# Reading the interface between a minibinder and DinB

A tryptophan sits on a loop of our target, the damage-inducible protein DinB from Bacillales, and four nonpolar side chains of a 67-residue helical minibinder gather around it. The site also includes a second loop and helices bearing leucines, histidines and a tyrosine.

Target sequence: MTRTHHAIEMFDYHIWANKTLFNRLVELQNDVYHQEIQSVFPSISKVVSHMYIVDQLWFHIISGVSMSEALEIEKVETDTRSIEKIVLMFQELYDRYRDLLNNQVDLDEVVVLDTPWAGRRETSLSEMVMHLVTHGSYHRGNITAMLRQMGHPSVTTDLTSYWYADRT

Starting binder: MYEKTLREFLRRFRNAPVSEFPEIREEFKDFVEELRESGDPLYLLALFIYINGEPDSIYAYESILDR

Predicted starting complex, target first:
Amino acid sequence: MTRTHHAIEMFDYHIWANKTLFNRLVELQNDVYHQEIQSVFPSISKVVSHMYIVDQLWFHIISGVSMSEALEIEKVETDTRSIEKIVLMFQELYDRYRDLLNNQVDLDEVVVLDTPWAGRRETSLSEMVMHLVTHGSYHRGNITAMLRQMGHPSVTTDLTSYWYADRT
Amino acid sequence: MYEKTLREFLRRFRNAPVSEFPEIREEFKDFVEELRESGDPLYLLALFIYINGEPDSIYAYESILDR
């Protein structure tokens, strides 16, 4: 029996973790999602919008688009969307990610990231996936703290919670 | 000339109280658009900084400008 590549397993975790937290945000409704607070991000919706934009950027990079070209792809307006709409946008993006990653022959393949400001770096596709996974965990922490600041319990999305969760 | 303005935005993000971040970020968005329209070589760096969006981490990019 062949085990799934670790990058795919961690990407599955990333999807589960976001779905779990975003389902909590749906329960709390749009007035909490858009509530302004004094924080580094002025609302949870700004954190979620940032998470979507970065996941979208890396989808293009992993697809083989140069960093310069990927940055110039016009971004869909996300800041004012309802929580229900942004959840659908994430589902659509992650369906495309799933197809992309399933079609990769070698996730340990080294590609060159070339940026106009920092130059060239050899990077594997699996390293790029690990970046979006760790970036997601970083910002889910921000959202958890913001929810508690607003007086709402969050949910746990750590990796061990995923190991015992009912994956759907 | 644009480099000086970009450095000033980074300093504002570093030093400003959190309550000012939304205003600074909107001003920075306008500056990124000005760079795009002018074709300035700093455009892609500024856009990358804007997309990453975290005020506390944004000032870390100042070292890139020193290159």

All structures and binding outcomes here come from computation, not from measurement.

The tryptophan is target W117, and its partners are binder L44, L45 and F48 in helix 3 and I64 in helix 4. Binder helix 2 meets target S39, V40 and P42. Each trial changes the baseline, meaning the best binder so far, and only improvements are carried forward.

## Trial 1: L44→I and I51→P

Bearing L44→I and I51→P, the binder is predicted to bind less strongly. In the baseline, L44 rests against target S68, E72 and W117, while I51 only grazes the target. The variant cannot be placed reliably. Proline lacks a backbone NH and may disrupt helix 3, though either change could be responsible.

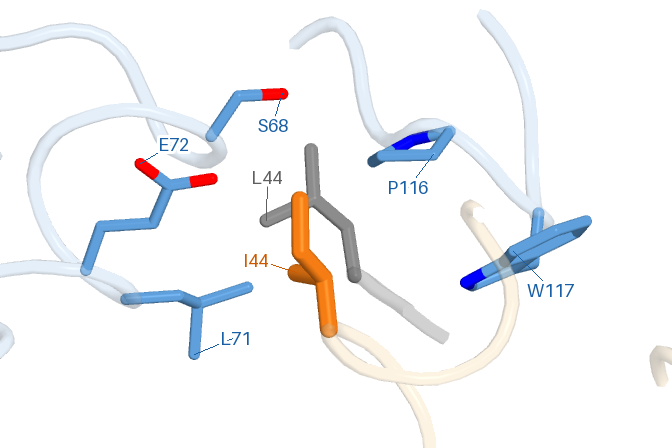
L44→I, with the old side chain gray, the new one orange, and target residues including S68, E72 and W117 blue. These views use one predicted model apiece and draw its polar contacts as dashes; some don't hold up in repeat predictions, and the text doesn't count them.

## Trial 2: G53→N and E54→T

With G53→N and E54→T introduced, predicted affinity falls. In this binder loop, G53 makes little contact, while E54 touches target F41 and hydrogen-bonds to target Y138 and H139. The new contacts are uncertain, but the loop may accommodate asparagine or branched threonine poorly.

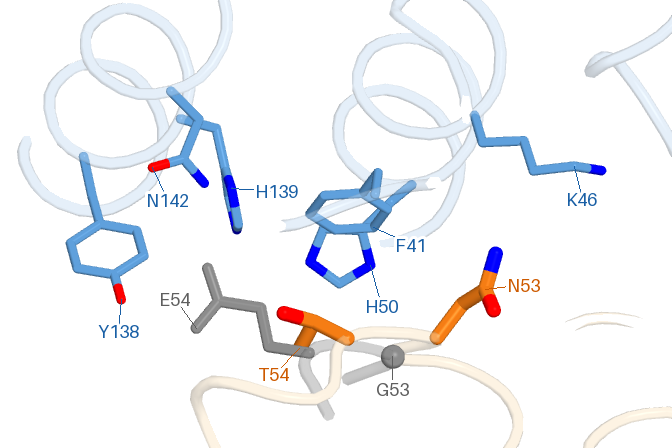
G53→N and E54→T near target F41, H50, Y138 and H139.

## Trial 3: V18→N and L45→I

V18→N and L45→I make modelled binding weaker. Binder V18 lies on target S39 and V40, and L45 on target W117. No dependable complex emerges, so we can only infer that a polar amide or a differently branched side chain fits these contacts less well.

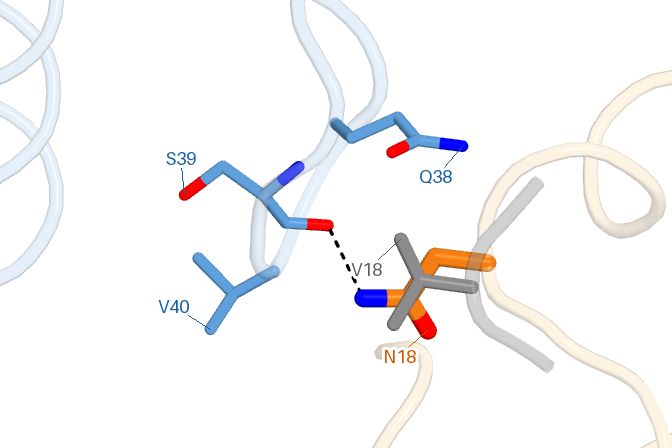
V18→N beside target Q38, S39 and V40.

## Trial 4: S19→E, F48→Q, P55→L and D56→Q

The way I see it, S19→E, F48→Q, P55→L and D56→Q are a large loss for predicted binding. In the baseline, S19 brushes target Q38, F48 meets target L71 and W117, and P55 and D56 touch target V40. Making position 48 polar may be costly, but four changes and an unresolved complex leave the cause open.

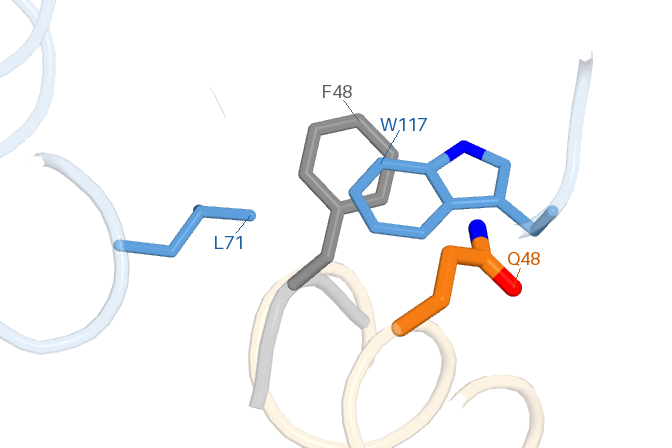
F48→Q with target L71 and W117.

## Trial 5: F21→M and E54→R

Bearing F21→M and E54→R, the binder is expected to hold the target less tightly. F21, in helix 2, only skims target V40. Arginine is longer than glutamate and opposite in charge, so it may sit badly beside target Y138 and H139, although its placement is unknown.

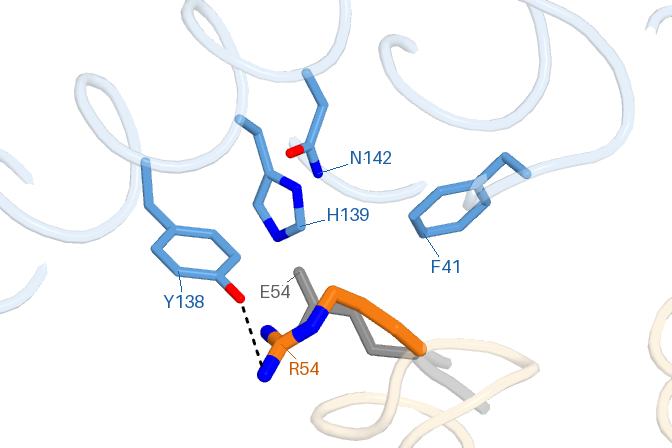
E54→R near target F41, Y138 and H139.

## Trial 6: L44→F and F48→V

With L44→F and F48→V introduced, computed affinity holds about steady, and the baseline stays. F44 keeps leucine's partners and adds target P116, whereas V48 keeps target W117 but loses L71. A gain from one ring may offset the removal of the other.

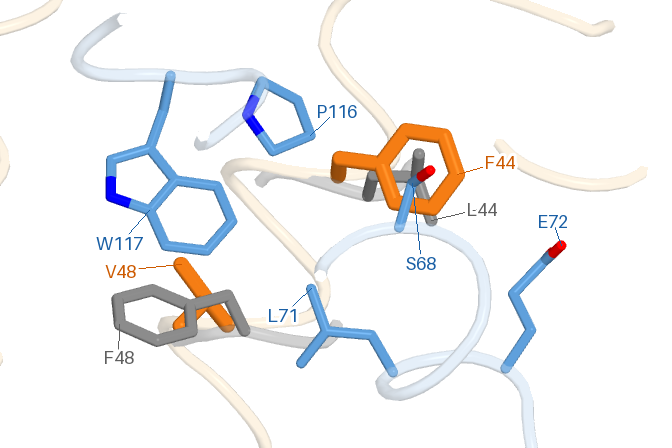
L44→F and F48→V with target L71, P116 and W117.

## Trial 7: L45→F and L47→D

L45→F and L47→D weaken predicted binding. These helix 3 leucines lie against target W117 and L71, respectively. The variant has no trustworthy bound structure, but a carboxylate beside a leucine would probably shed water without gaining a polar partner.

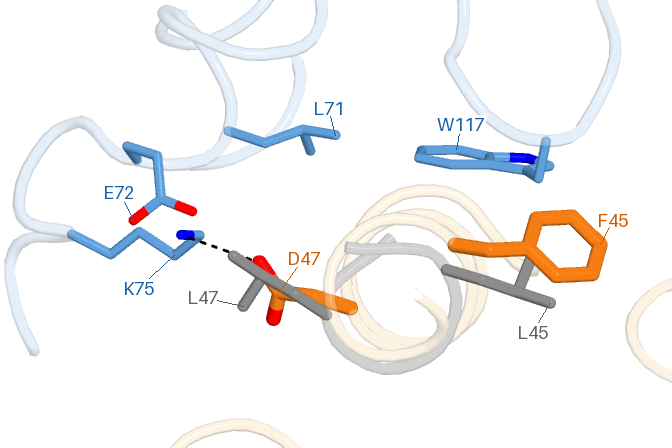
L45→F and L47→D near target L71, E72, K75 and W117.

## Trial 8: V18→I and N52→P

I read V18→I and N52→P as a major loss for modelled binding. In the baseline, V18 touches target S39 and V40, and N52 makes a backbone hydrogen bond with target H50. The new arrangement is unclear. Isoleucine adds just one carbon, so proline distorting helix 3 is the likelier cause.

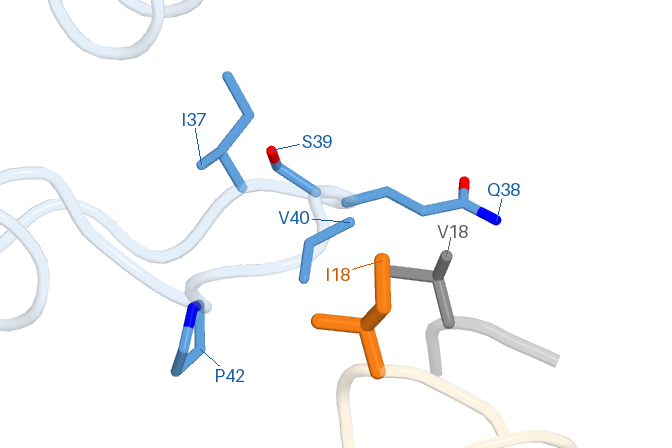
V18→I beside target Q38, S39, V40 and P42.

## Trial 9: P22→L and I51→L

Bearing P22→L and I51→L, the binder has roughly unchanged predicted affinity, so neither is kept. Position 22 trades target P42 for K46, and L51 settles against target L71, E74 and K75. Other contacts come and go, and binder R36 approaches the likewise positive target K75. These effects may cancel.

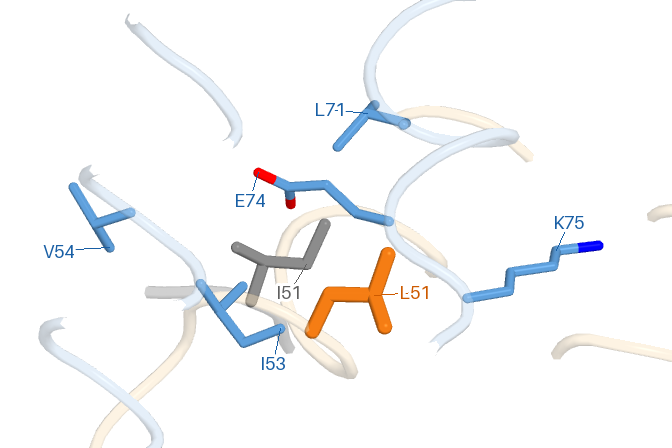
I51→L with target L71, E74 and K75.

## Trial 10: P22→I and L44→V

With P22→I and L44→V introduced, modelled affinity drops. Baseline P22 rests on target P42, and the variant's contacts cannot be assigned. Valine is shorter than leucine and less suited to a helix, so it may cover target S68, E72 and W117 less well.

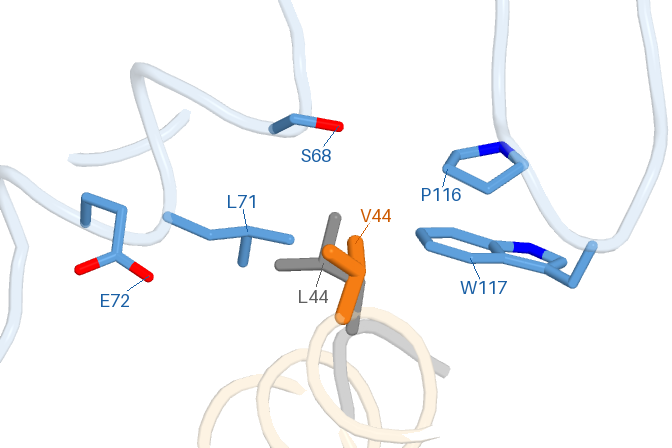
L44→V near target S68, E72 and W117.

## Trial 11: F21→V, L44→N, I51→H and G53→S

F21→V, L44→N, I51→H and G53→S make predicted binding much weaker. Of the four original residues, only L44 packs firmly on the target. Losing its nonpolar surface beside target W117 is a plausible cause, but there is no convincing complex to check.

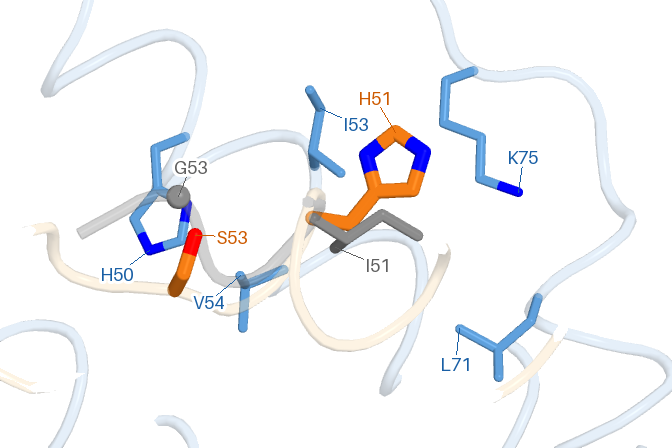
I51→H and G53→S near target H50, V54, L71 and K75.

## Trial 12: S19→Q, L47→I, E54→L and D56→N

As I see it, S19→Q, L47→I, E54→L and D56→N are a loss for computed binding. Leucine cannot make E54's side-chain hydrogen bonds to target Y138 and H139, yet still takes up room. The other changes face target Q38, L71 and V40. With the binder's position uncertain, any could contribute.

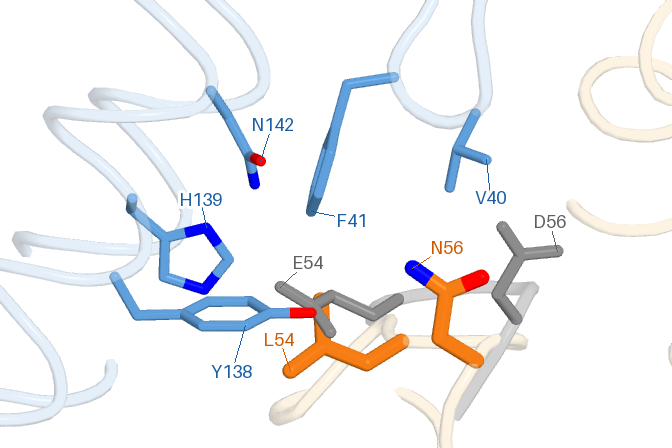
E54→L and D56→N with target V40, Y138 and H139.

## Trial 13: N52→Q and I64→L

Bearing N52→Q and I64→L, the binder is predicted to bind more strongly and becomes the baseline. Position 52 exchanges its backbone hydrogen bond with target H50 for packing against target V54 and L57, while L64 stays on target W117. Glutamine's extra reach may outweigh some packing lost at binder L44 and E54, but neither change is tested alone.

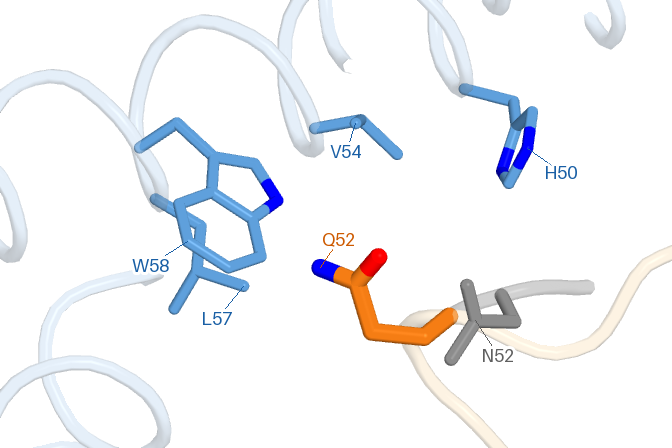
N52→Q with target H50, V54, L57 and W58.

## Trial 14: F21→L and L44→Y

With F21→L and L44→Y introduced, predicted affinity rises, and both are kept. Position 21 lets go of target V40. Where L44 touches only target S68 and W117, Y44 also reaches E72 and P116, suggesting that a broad ring suits this surface. Elsewhere, F48 gains target M67 and Q52 hydrogen-bonds to target W58 and H131, while E54 loses hydrogen bonds to target H135 and H139.

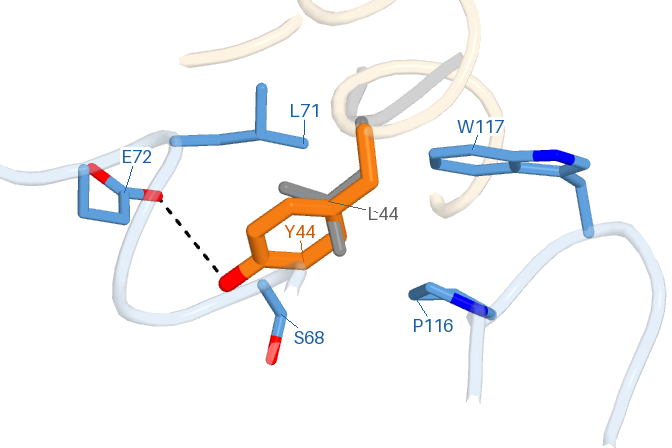
L44→Y with target S68, E72, P116 and W117.

## Trial 15: L45→H and Q52→H

L45→H and Q52→H make computed binding weaker. H45 still touches target W117, and H52 keeps the hydrogen bonds to target W58 and H131 while adding packing on both. The contacts do not explain the loss, though burying polar histidine in place of leucine may carry a cost.

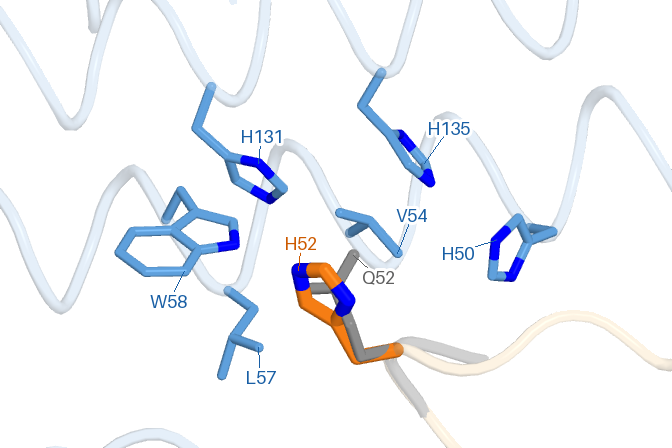
Q52→H near target H50, W58 and H131.

## Trial 16: Y44→L and L64→I

To my eye, the reversions Y44→L and L64→I are a loss for predicted binding. I64 still meets target W117, but L44 gives up target P116 and W117, and binder Y43 loses its hydrogen bond to target E72. This supports a ring at position 44 without isolating its effect.

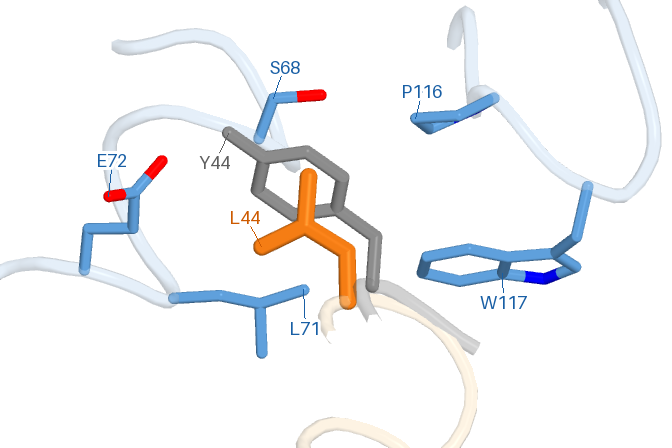
Y44→L near target E72, P116 and W117.

## Trial 17: V18→P and D56→L

Bearing V18→P and D56→L, the binder is expected to bind far less strongly. L56 remains on target V40, but position 18 leaves target S39. Binder S19 and P22 lose target Q38 and P42, and Q52 loses its hydrogen bond to target W58. Proline may disturb helix 2 and loosen this whole edge.

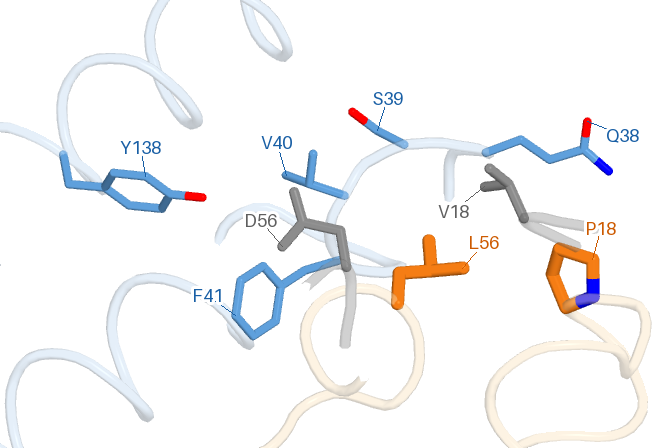
V18→P and D56→L near target S39, V40 and Y138.

## Trial 18: M1→G, V18→I, E54→G and S57→Q

With M1→G, V18→I, E54→G and S57→Q introduced, modelled affinity rises, and all four enter the baseline. Position 1 has no steady contact either way. I18 spans target Q38, S39 and V40, where valine meets only S39. G54 gives up glutamate's hold on target Y138, but Q57 now packs against that ring and D56 hydrogen-bonds to it. Unlike threonine, arginine or leucine, glycine may leave room for these neighbours to take over.

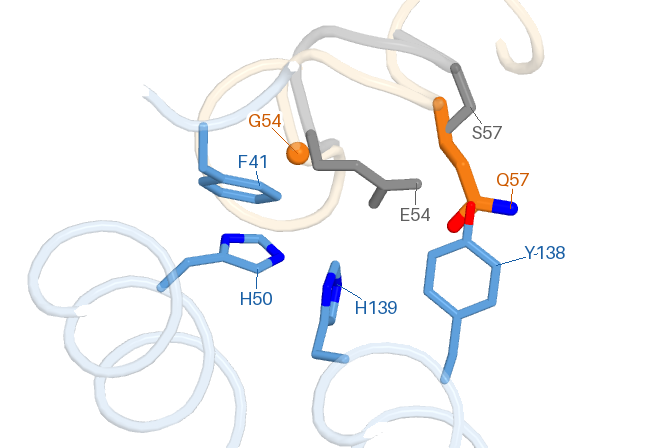
E54→G and S57→Q with target F41, H50, Y138 and H139.

## Trial 19: L10→F and G53→A

L10→F and G53→A make predicted binding stronger, and both are kept. Position 10, in helix 1, has no lasting target contact before or after, and A53, like glycine, only grazes target H50. Binder L21 and D56 even lose packing on target V40 and Y138, respectively. The contacts do not account for the gain, which might reflect a steadier binder fold.

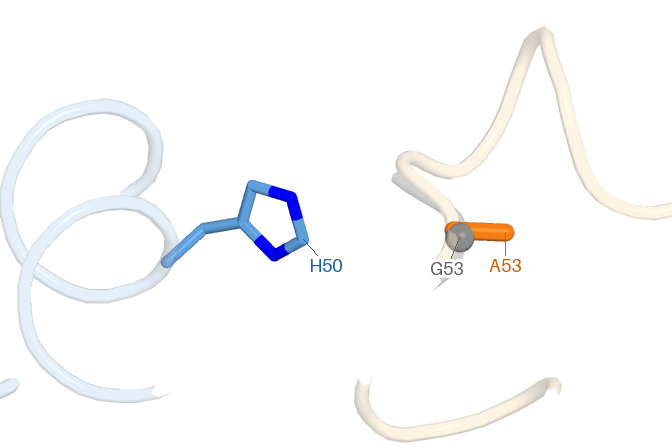
G53→A beside target H50.

## What this target wants

The best design comes from trial 19, with a confidently modelled interface and far better predicted binding than the start. It carries M1→G, L10→F, V18→I, F21→L, L44→Y, N52→Q, G53→A, E54→G, S57→Q and I64→L.

Final binder: GYEKTLREFFRRFRNAPISELPEIREEFKDFVEELRESGDPLYYLALFIYIQAGPDQIYAYESLLDR

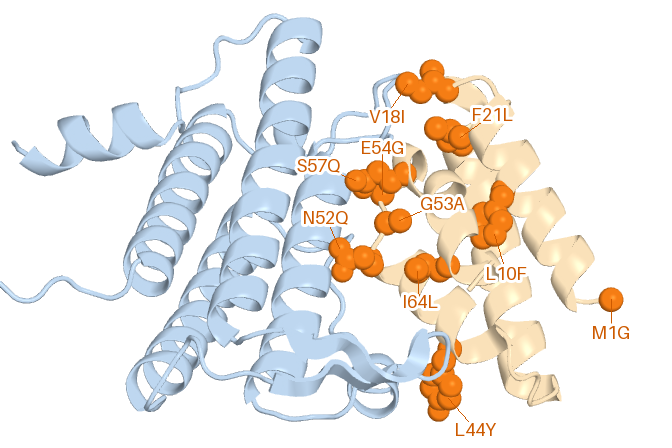
The final complex, with the target pale blue, the binder pale orange, and side chains that differ from the start as orange spheres.

The predictions favor an aromatic and nonpolar face on helix 3. Binder Y44, L45 and F48 surround target W117, L47 and F48 cover target L71, and Y43 and Y44 hydrogen-bond to target E72. Farther along, I51 rests on target K75, and glutamine at 52 offers a hydrogen bond to target W58.

Against the target loop from Q38 to P42, they favor nonpolar I18 and P22, supported by S19, P55 and D56. Small residues at 53 and 54 do well when polar D56 and Q57 engage target Y138.

The predictions disfavor new prolines at helical positions 18, 51 and 52, polar replacements for the nonpolar residues at 18, 45, 47 and 48, and small or β-branched side chains at 44. Because every trial combines changes, each of these preferences remains an inference.